# Mutating a nanobody against an FCB group RNA-binding protein

The target is an RNA-binding protein from the FCB group, or possibly one domain of it: MRNSERKPEPEQINKILSKIVSSKALKKGIINVRIEDLWKKVMGENVGKYTQKVEYKNSTLYVYLSSSVLRSELSYGTDKIISLLNSEIGENTISKIIFT

The starting nanobody, numbered sequentially rather than by an antibody scheme, is: QVQLQESGGGLVQPGGSLRLSCTASESISSFLFVGWYRQISGKERELVARIMIGSGITDYSDSVKGRFTITRDNTKNTVYLQMNSLKRGDTAVYYCNARGIIGRRAVNIWGQGTQVTVSS

Predicted complex (target, then binder):
């Protein structure tokens, strides 16, 4: 008779981490680890192809793009992008996006 | 070269509805935005609605909010504009527009337009 704990499935681990991330004390660290993946999830693969780096600091998201055309196109819609990103985080963590 | 084909325009009475379609000759998943602009006679072309293909984020002009709905079907390479509660002021040529980046170049493609006439 097997009496060992089952290894959690990847989806269960993500659910547990998501609950922990909603803690105010942990959210900065988790966002820095997952920020680029969150950006690509929200914005789609075509934007992700031109994203060099994403950094979070002081309520501001810094997005480094390899295309000046993409930077221009995204700059006009940042409020809705912020809202969608914060919805995925579960809190109003991001207040501003800077494209560089 | 990517081409956009609009359809669904026509004559309708005030309060009526129309559904515009815009079909691309290639996959729309390669674009950043697809949307609809209109040109009212004697005026500059203005944004009506657009959708960011990757995220589904939509943007509407104030004059159509609550009456028009933009949707996408990536499997058919088509974007739709459902226009409800049409007013005489909605009479215009409606143009599909696709904006994006292909390789390292900007792409900005327009359809030929479809006439919408709201007449009492």
């Amino acid at each position: 008779m097997r009496n060992s704990e089952r290894k959690p499935e990847p989806e269960q681990i993500n659910k547990i981490l998501s609950k922990i991330v909603s803690s105010k004390a942990l959210k900065k660290g988790i966002i820095n680890v997952r920020i680029e993946d969150l950006w690509k999830k929200v914005m789609g693969e075509n934007v992700g192809k031109y994203t060099q780096k994403v950094e979070y600091k002081n309520s501001t998201l810094y997005v480094y793009l390899s295309s000046s055309v993409l930077r221009s196109e995204l700059s006009y819609g940042t409020d809705k992008i912020i809202s969608l990103l914060n919805s995925e985080i579960g809190e109003n963590t991001i207040s501003k996006i800077i494209f560089t | 070269q990517v081409q956009l084909q609009e359809s669904g325009g026509g004559l309708v009475q005030p309060g009526g509805s129309l559904r515009l379609s815009c079909t691309a000759s290639e996959s729309i998943s390669s674009f950043l935005f697809v949307g609809w602009y209109r040109q009212i006679s004697g005026k500059e072309r203005e944004l009506v609605a657009r959708i960011m293909i990757g995220s589904g984020i939509t943007d509407y002009s104030d004059s159509v909010k609550g009456r028009f709905t933009i949707t996408r079907d990536n499997t058919k390479n088509t974007v739709y504009l459902q226009m409800n509660s049409l007013k005489r002021g909605d009479t215009a040529v409606y143009y599909c527009n696709a904006r994006g980046i292909i390789g390292r170049r900007a792409v900005n493609i327009w359809g030929q337009g479809t006439q919408v006439t709201v007449s009492s």

All structures and binding effects here are computed predictions that only experiments could confirm.

## V107E

Replacing V107 in the nanobody's CDR3 with glutamate strengthens the modelled interaction. Neither side chain keeps in touch with the target, so the contacts offer no direct explanation.

The interface does shift elsewhere. Binder L32 now rests against target N46, and binder I101 forms a backbone hydrogen bond to it, while S29 and F31 give up theirs. The salt bridge from binder D59 to target K80 also goes. This variant becomes the working design.

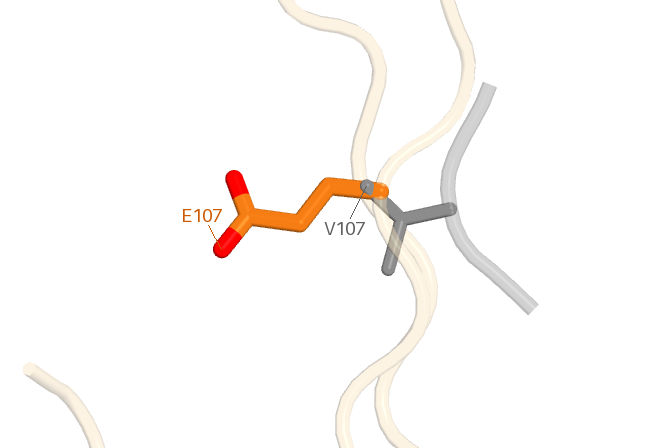
V107E has no target residue near enough to draw; in the close-ups, old side chains are gray, new ones orange and target residues blue. Dashes in these pictures mark polar contacts in a single prediction; only those that persist from model to model count as bonds in the text.

## R99A

With alanine in place of CDR3's R99, the modelled interaction gets much weaker. The arginine lies against target E73 and forms a salt bridge with it. Alanine has neither the reach nor the charge to do this, and the variant cannot be placed reliably on the target. The charge pair is probably an anchor, and R99 stays.

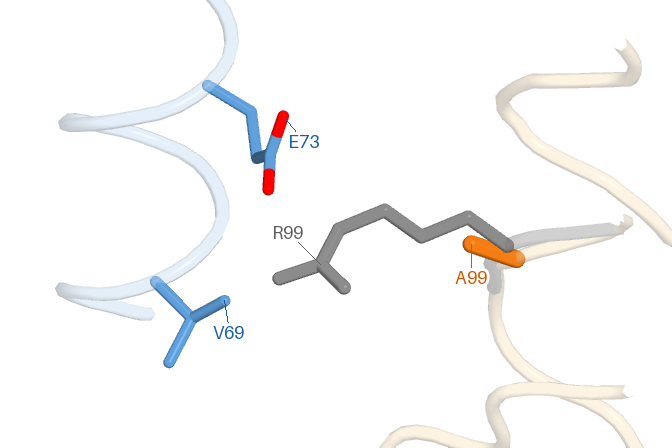
R99A, overlaid on the earlier pose, with target V69 and E73.

## L32F and M52V

This variant changes L32 in CDR1 to phenylalanine and M52 in CDR2 to valine, and the modelled interaction weakens sharply. In the working design, L32 sits against target N46, L70 and E73, and M52 against target M43. After the change, no dependable binding arrangement emerges.

Both replacements are hydrophobic, but their shapes differ from the originals. The ring may crowd its site, or the valine may fall short. Neither can be blamed individually, and both are dropped.

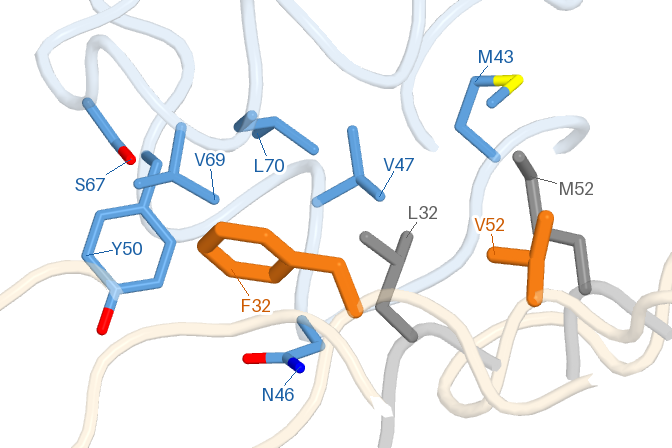
L32F and M52V, with target residues including M43, N46 and L70.

## I57A

Trimming I57 in CDR2 to alanine makes the modelled interaction far weaker. Isoleucine nestles against target K80, I81 and L84, a helical patch that offers two hydrophobic side chains and the carbon stem of a lysine. With alanine, the nanobody's position becomes uncertain. A methyl group is likely too small to cover this patch, so I57 is retained.

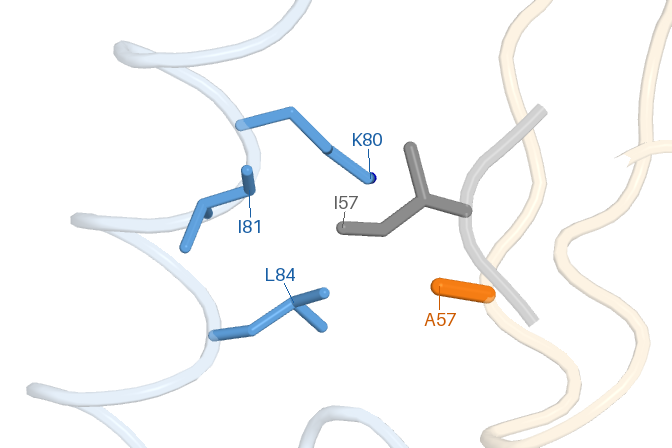
I57A beside target K80, I81 and L84.

## I101Q

The modelled interaction gets weaker when CDR3's I101 becomes glutamine. Isoleucine contacts target N46, Y50, V69 and L70, and makes backbone hydrogen bonds to N46 and Y50. The glutamine variant yields no trustworthy complex.

Glutamine has the same backbone groups, so the likelier problem is its flexible, polar side chain on a largely hydrophobic surface. The mutation is set aside.

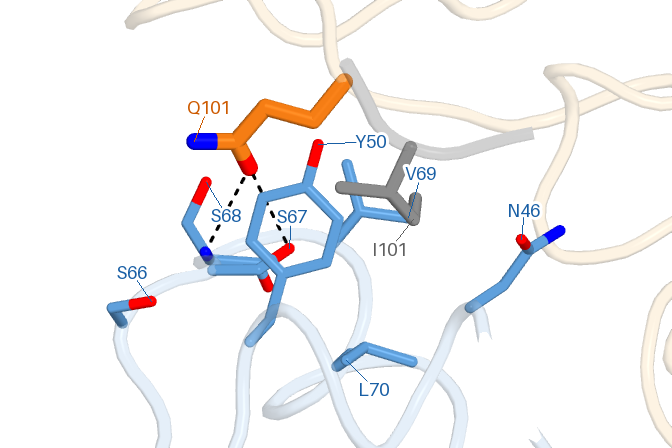
I101Q among target residues including N46, Y50, V69 and L70.

## G100S and I101V

Two neighbouring CDR3 mutations, G100S and I101V, together make the modelled interaction much stronger. Serine only grazes target N46, as glycine did. Valine keeps the backbone hydrogen bond to N46 and the packing against target Y50, V69 and L70, but loses the hydrogen bond to Y50 and the packing against N46. Elsewhere, binder R50 comes to rest on target Y76.

Valine may fit the patch more neatly, and replacing glycine may steady the loop, but the gain belongs to the pair. Both mutations join V107E in the working design.

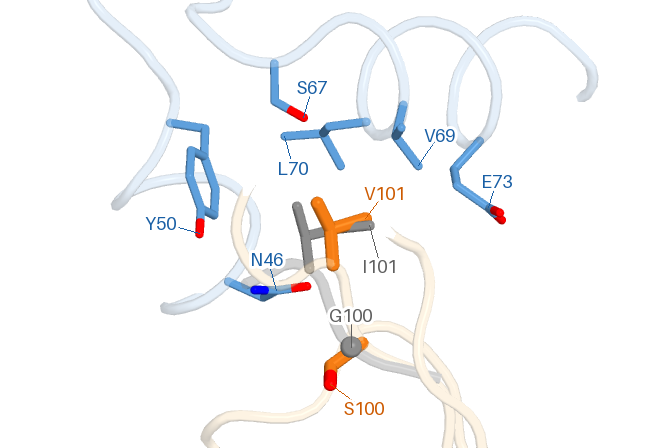
G100S and I101V, with target residues including N46, Y50, V69 and L70.

## S29D

Changing S29 in CDR1 to aspartate leaves the modelled interaction about the same. In the working design, the serine hydrogen bonds to target E45. Aspartate instead puts a negative charge near that glutamate, and binder R50 loses its contact with target Y76.

Like charges repel, so the lack of a clear penalty suggests a forgiving site, perhaps one where water screens them. With nothing gained, S29 stays.

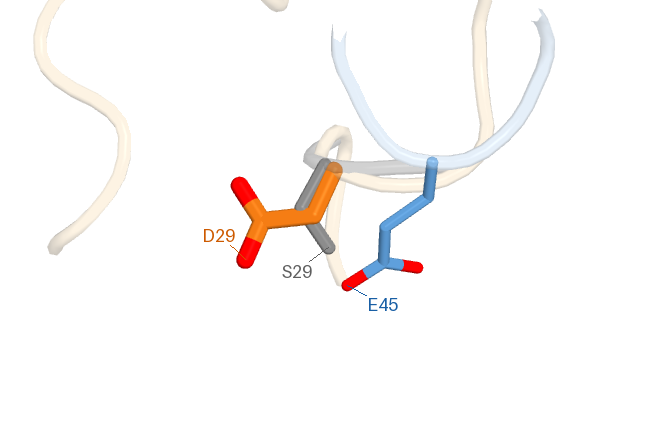
S29D next to target E45.

## R99D

Reversing the charge in CDR3 with R99D greatly weakens the modelled interaction. The arginine's salt bridge and packing with target E73 give way to a complex too uncertain to interpret.

Aspartate is short and would face a like charge. That was tolerated at binder position 29, but here it removes what appears to be an essential partner for E73, as alanine did. The working design keeps R99.

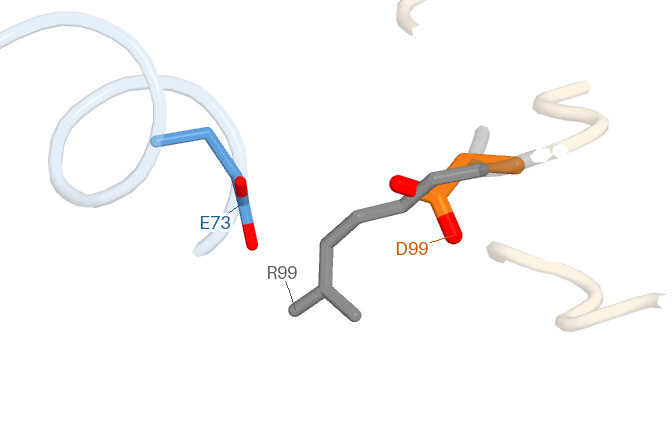
R99D, superimposed on the earlier pose, with target E73.

## I57F and S100L

Combining I57F in CDR2 with S100L in CDR3 gives a weaker modelled interaction. Phenylalanine still meets target K80 and I81 but misses L84, which isoleucine reaches. Leucine, like serine, only brushes target N46. Binder R50 also parts from target Y76, and binder V101 from target V69.

A flat ring may suit the patch less well than a branched chain, though the leucine could also be responsible. Neither is kept.

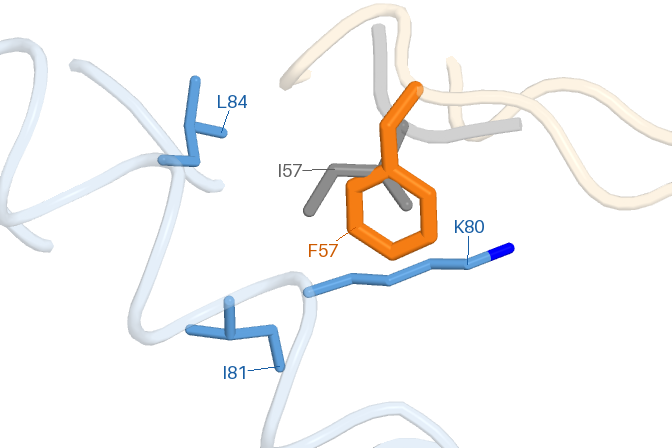
I57F with target K80, I81 and L84.

## F33N and S100Q

F33N in CDR1 and S100Q in CDR3 together make no appreciable difference to the modelled interaction. Phenylalanine has only a glancing contact with target E73, and asparagine has no lasting contact at all. Glutamine stays at the fringe of target N46. Binder M52 loses its packing against target M43, and binder V101 against target V69.

Both mutated positions seem peripheral, although opposing effects could be cancelling. The working design is unchanged.

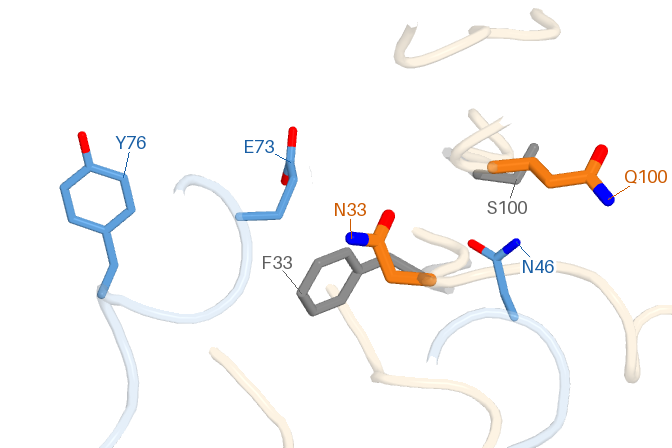
F33N and S100Q, with target N46, E73 and Y76.

## R99D and V101W

When CDR3 carries both R99D and V101W, the modelled interaction is far weaker. The original residues supply the salt bridge to target E73 and the packing against target Y50, V69 and L70. The variant has no convincing placement.

R99D already causes a large loss alone, so this result says little about tryptophan. Both mutations are discarded.

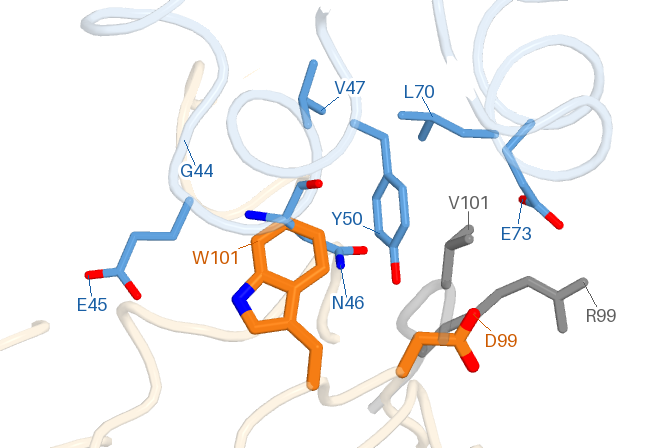
R99D and V101W, laid over the earlier pose, with target residues including N46, Y50, L70 and E73.

## L32A

Shortening CDR1's L32 to alanine weakens the modelled interaction severely. Leucine contacts target N46, L70 and E73, and without it the prediction settles on no reliable complex.

Because this mutation is made alone, it shows that position 32 matters in its own right. Alanine probably leaves a gap where leucine covers L70 and its neighbours. L32 stays.

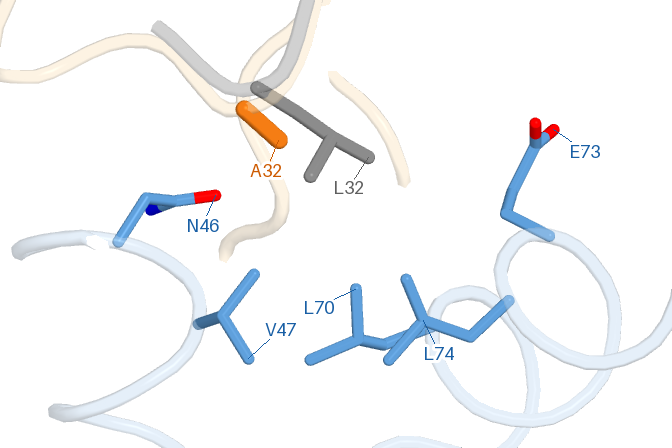
L32A among target N46, V47, L70, E73 and L74.

## R50Y

Tyrosine in place of the binder's R50, in CDR2, leaves the modelled interaction much weaker. The arginine lies against the ring of target Y76, while the tyrosine variant cannot be positioned with confidence.

That contact alone hardly explains the loss, since it also disappears with S29D at no clear cost. The arginine's charge may matter, or it may support the surrounding binder structure. It is retained.

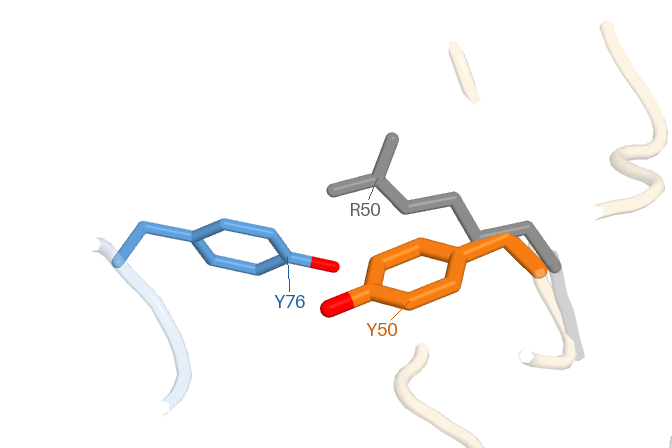
R50Y, overlaid on the earlier pose, beside target Y76.

## L32Q

The CDR1 mutation L32Q also makes the modelled interaction far weaker. Leucine's contacts with target N46, L70 and E73 are replaced by no well-defined interface.

Glutamine is roughly leucine's size but ends in a polar amide. Taken with L32A, this suggests that the site needs hydrophobic character as well as volume, even though N46 and E73 are polar. The working design keeps leucine.

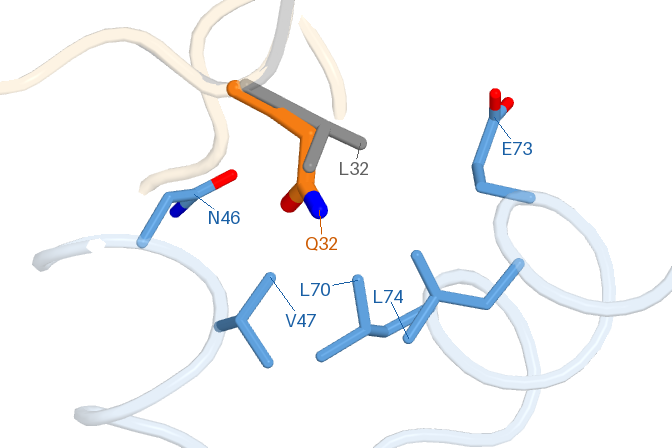
L32Q, superimposed on the earlier pose, with target N46, V47, L70, E73 and L74.

## S30N and D59G

Pairing S30N in CDR1 with D59G in CDR2 produces a large drop in the strength of the modelled interaction. Asparagine skims target E45 and N46, just as serine does. Aspartate rests against target Y76, which glycine scarcely reaches. Binder S29 also loses its hydrogen bond to target E45, and binder V101 its contact with target V69.

Glycine removes a side chain and may loosen the backbone, making it a plausible but unproven cause. Neither mutation is carried forward.

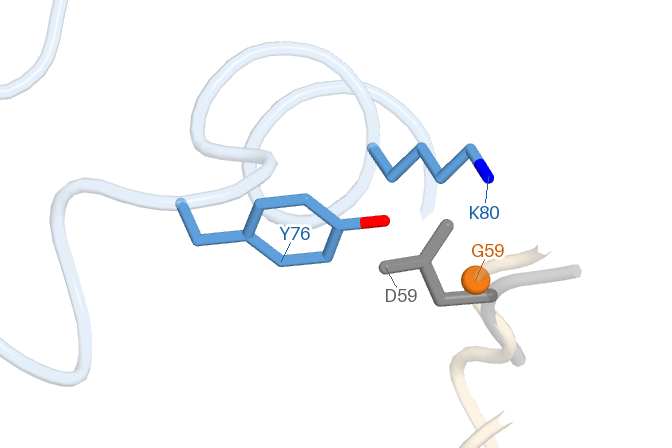
D59G with target Y76 and K80.

## R99G and V101F

The modelled interaction becomes much weaker with R99G and V101F in CDR3. Arginine pairs with target E73, and valine fits against target Y50, V69 and L70, but the variant finds no credible binding position.

Given the other substitutions at position 99, losing arginine could be enough to explain this. Phenylalanine's own effect remains unknown, and both mutations are dropped.

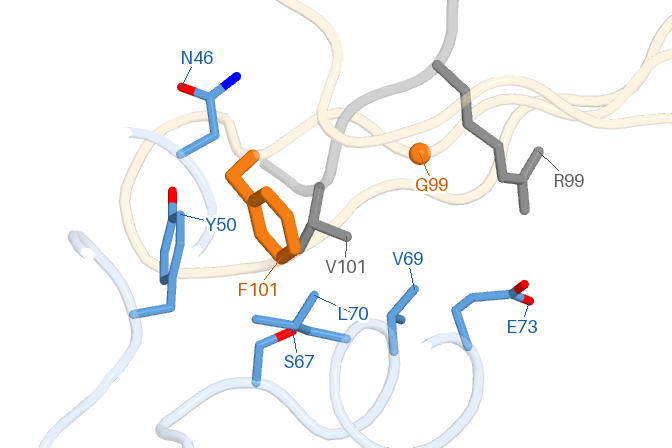
R99G and V101F, with target residues including Y50, V69, L70 and E73.

## M52L and V101W

With M52L in CDR2 and V101W in CDR3, the modelled interaction again weakens greatly. Methionine contacts target M43, and valine lies against target Y50, V69 and L70 with a backbone hydrogen bond to N46. The variant's geometry is too uncertain to assign new contacts.

R99 is intact this time. Tryptophan may be too bulky for a site that accepts valine and isoleucine, but leucine's branching could also be at fault. The pair is not kept.

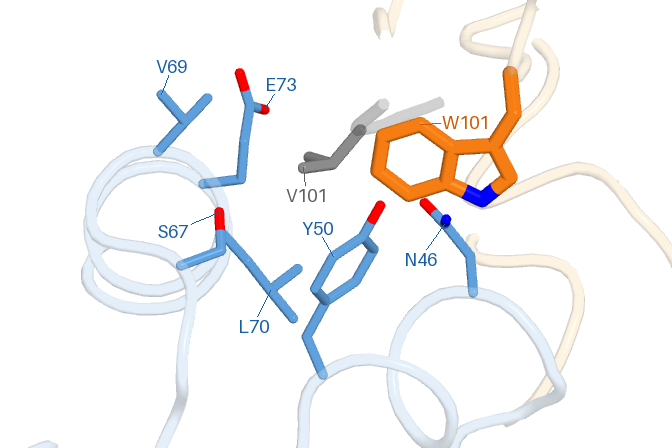
V101W, laid over the earlier pose, with target residues including N46, Y50, V69 and L70.

## S100A

Swapping S100 in CDR3 for alanine makes the modelled interaction stronger. Both residues make only slight contact with target N46, so no new interaction accounts for the gain.

Alanine may favor a useful loop shape, or avoid partly burying a hydroxyl that lacks a partner. Small size is not clearly required, since glutamine is tolerated here alongside F33N. S100A enters the working design.

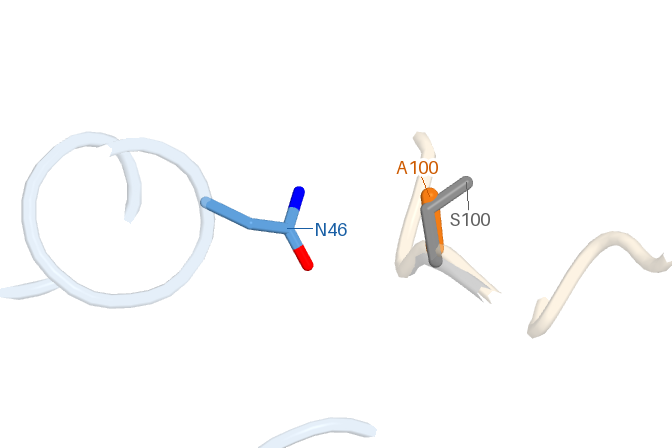
S100A near target N46.

## M52F

Introducing phenylalanine at CDR2's M52 weakens the modelled interaction. Methionine leans on target M43, whereas the ring makes no persistent contact with the target. Binder L32 also loses its packing against target N46, and binder R99 against target E73.

A flexible, unbranched chain may fit here in a way that a rigid ring cannot, with the mismatch disturbing nearby contacts. M52 stays.

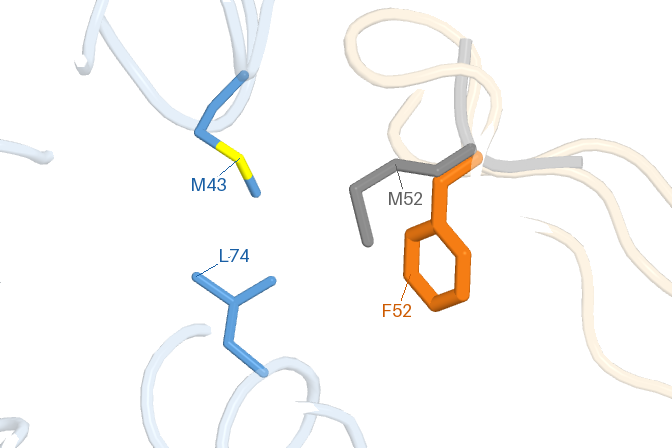
M52F with target M43 and L74.

## What this target wants from a binder

The best design overall carries G100A, I101V and V107E, and its modelled interaction is much stronger than that of the starting nanobody.

Its sequence is: QVQLQESGGGLVQPGGSLRLSCTASESISSFLFVGWYRQISGKERELVARIMIGSGITDYSDSVKGRFTITRDNTKNTVYLQMNSLKRGDTAVYYCNARAVIGRRAENIWGQGTQVTVSS

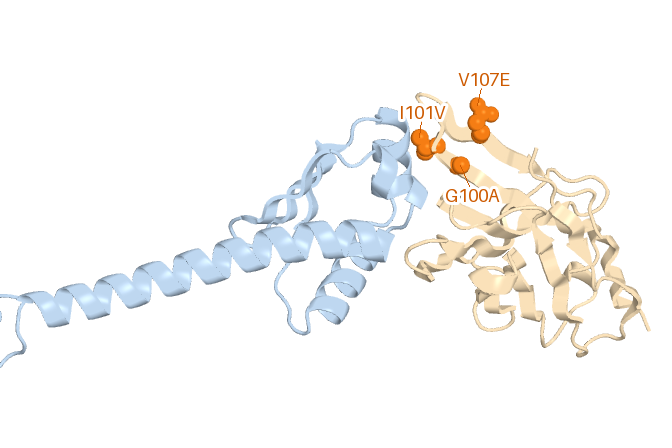
The final complex, with the target in pale blue, the binder in pale orange and the side chains that differ from the start as orange spheres.

The predictions favor a long, positively charged side chain at binder position 99, where arginine pairs with target E73. Around it, they favor medium-sized hydrophobic binder residues: L32 against target N46, L70 and E73; I57 against K80, I81 and L84; V101 against Y50, V69 and L70; and flexible M52 against M43.

Backbone hydrogen bonds complete the predicted interface, linking binder S55 to target V42, T58 to K80, V101 to N46, and G103 to Y50 and S67. Binder S29 hydrogen bonds to target E45 but appears replaceable. The predictions also prefer A100, E107 and R50 in the binder, for reasons the contacts do not settle.

The clearest changes to avoid are removing R99, shrinking L32 or I57, putting glutamine at 32 or 101, and introducing phenylalanine at 52 or tyrosine at 50. Aromatic residues at 32, 57 and 101, and glycine at 59, also call for caution, although each appears only alongside another mutation. Overall, the predictions favor a closely fitting set of nonaromatic hydrophobic side chains around a preserved salt bridge.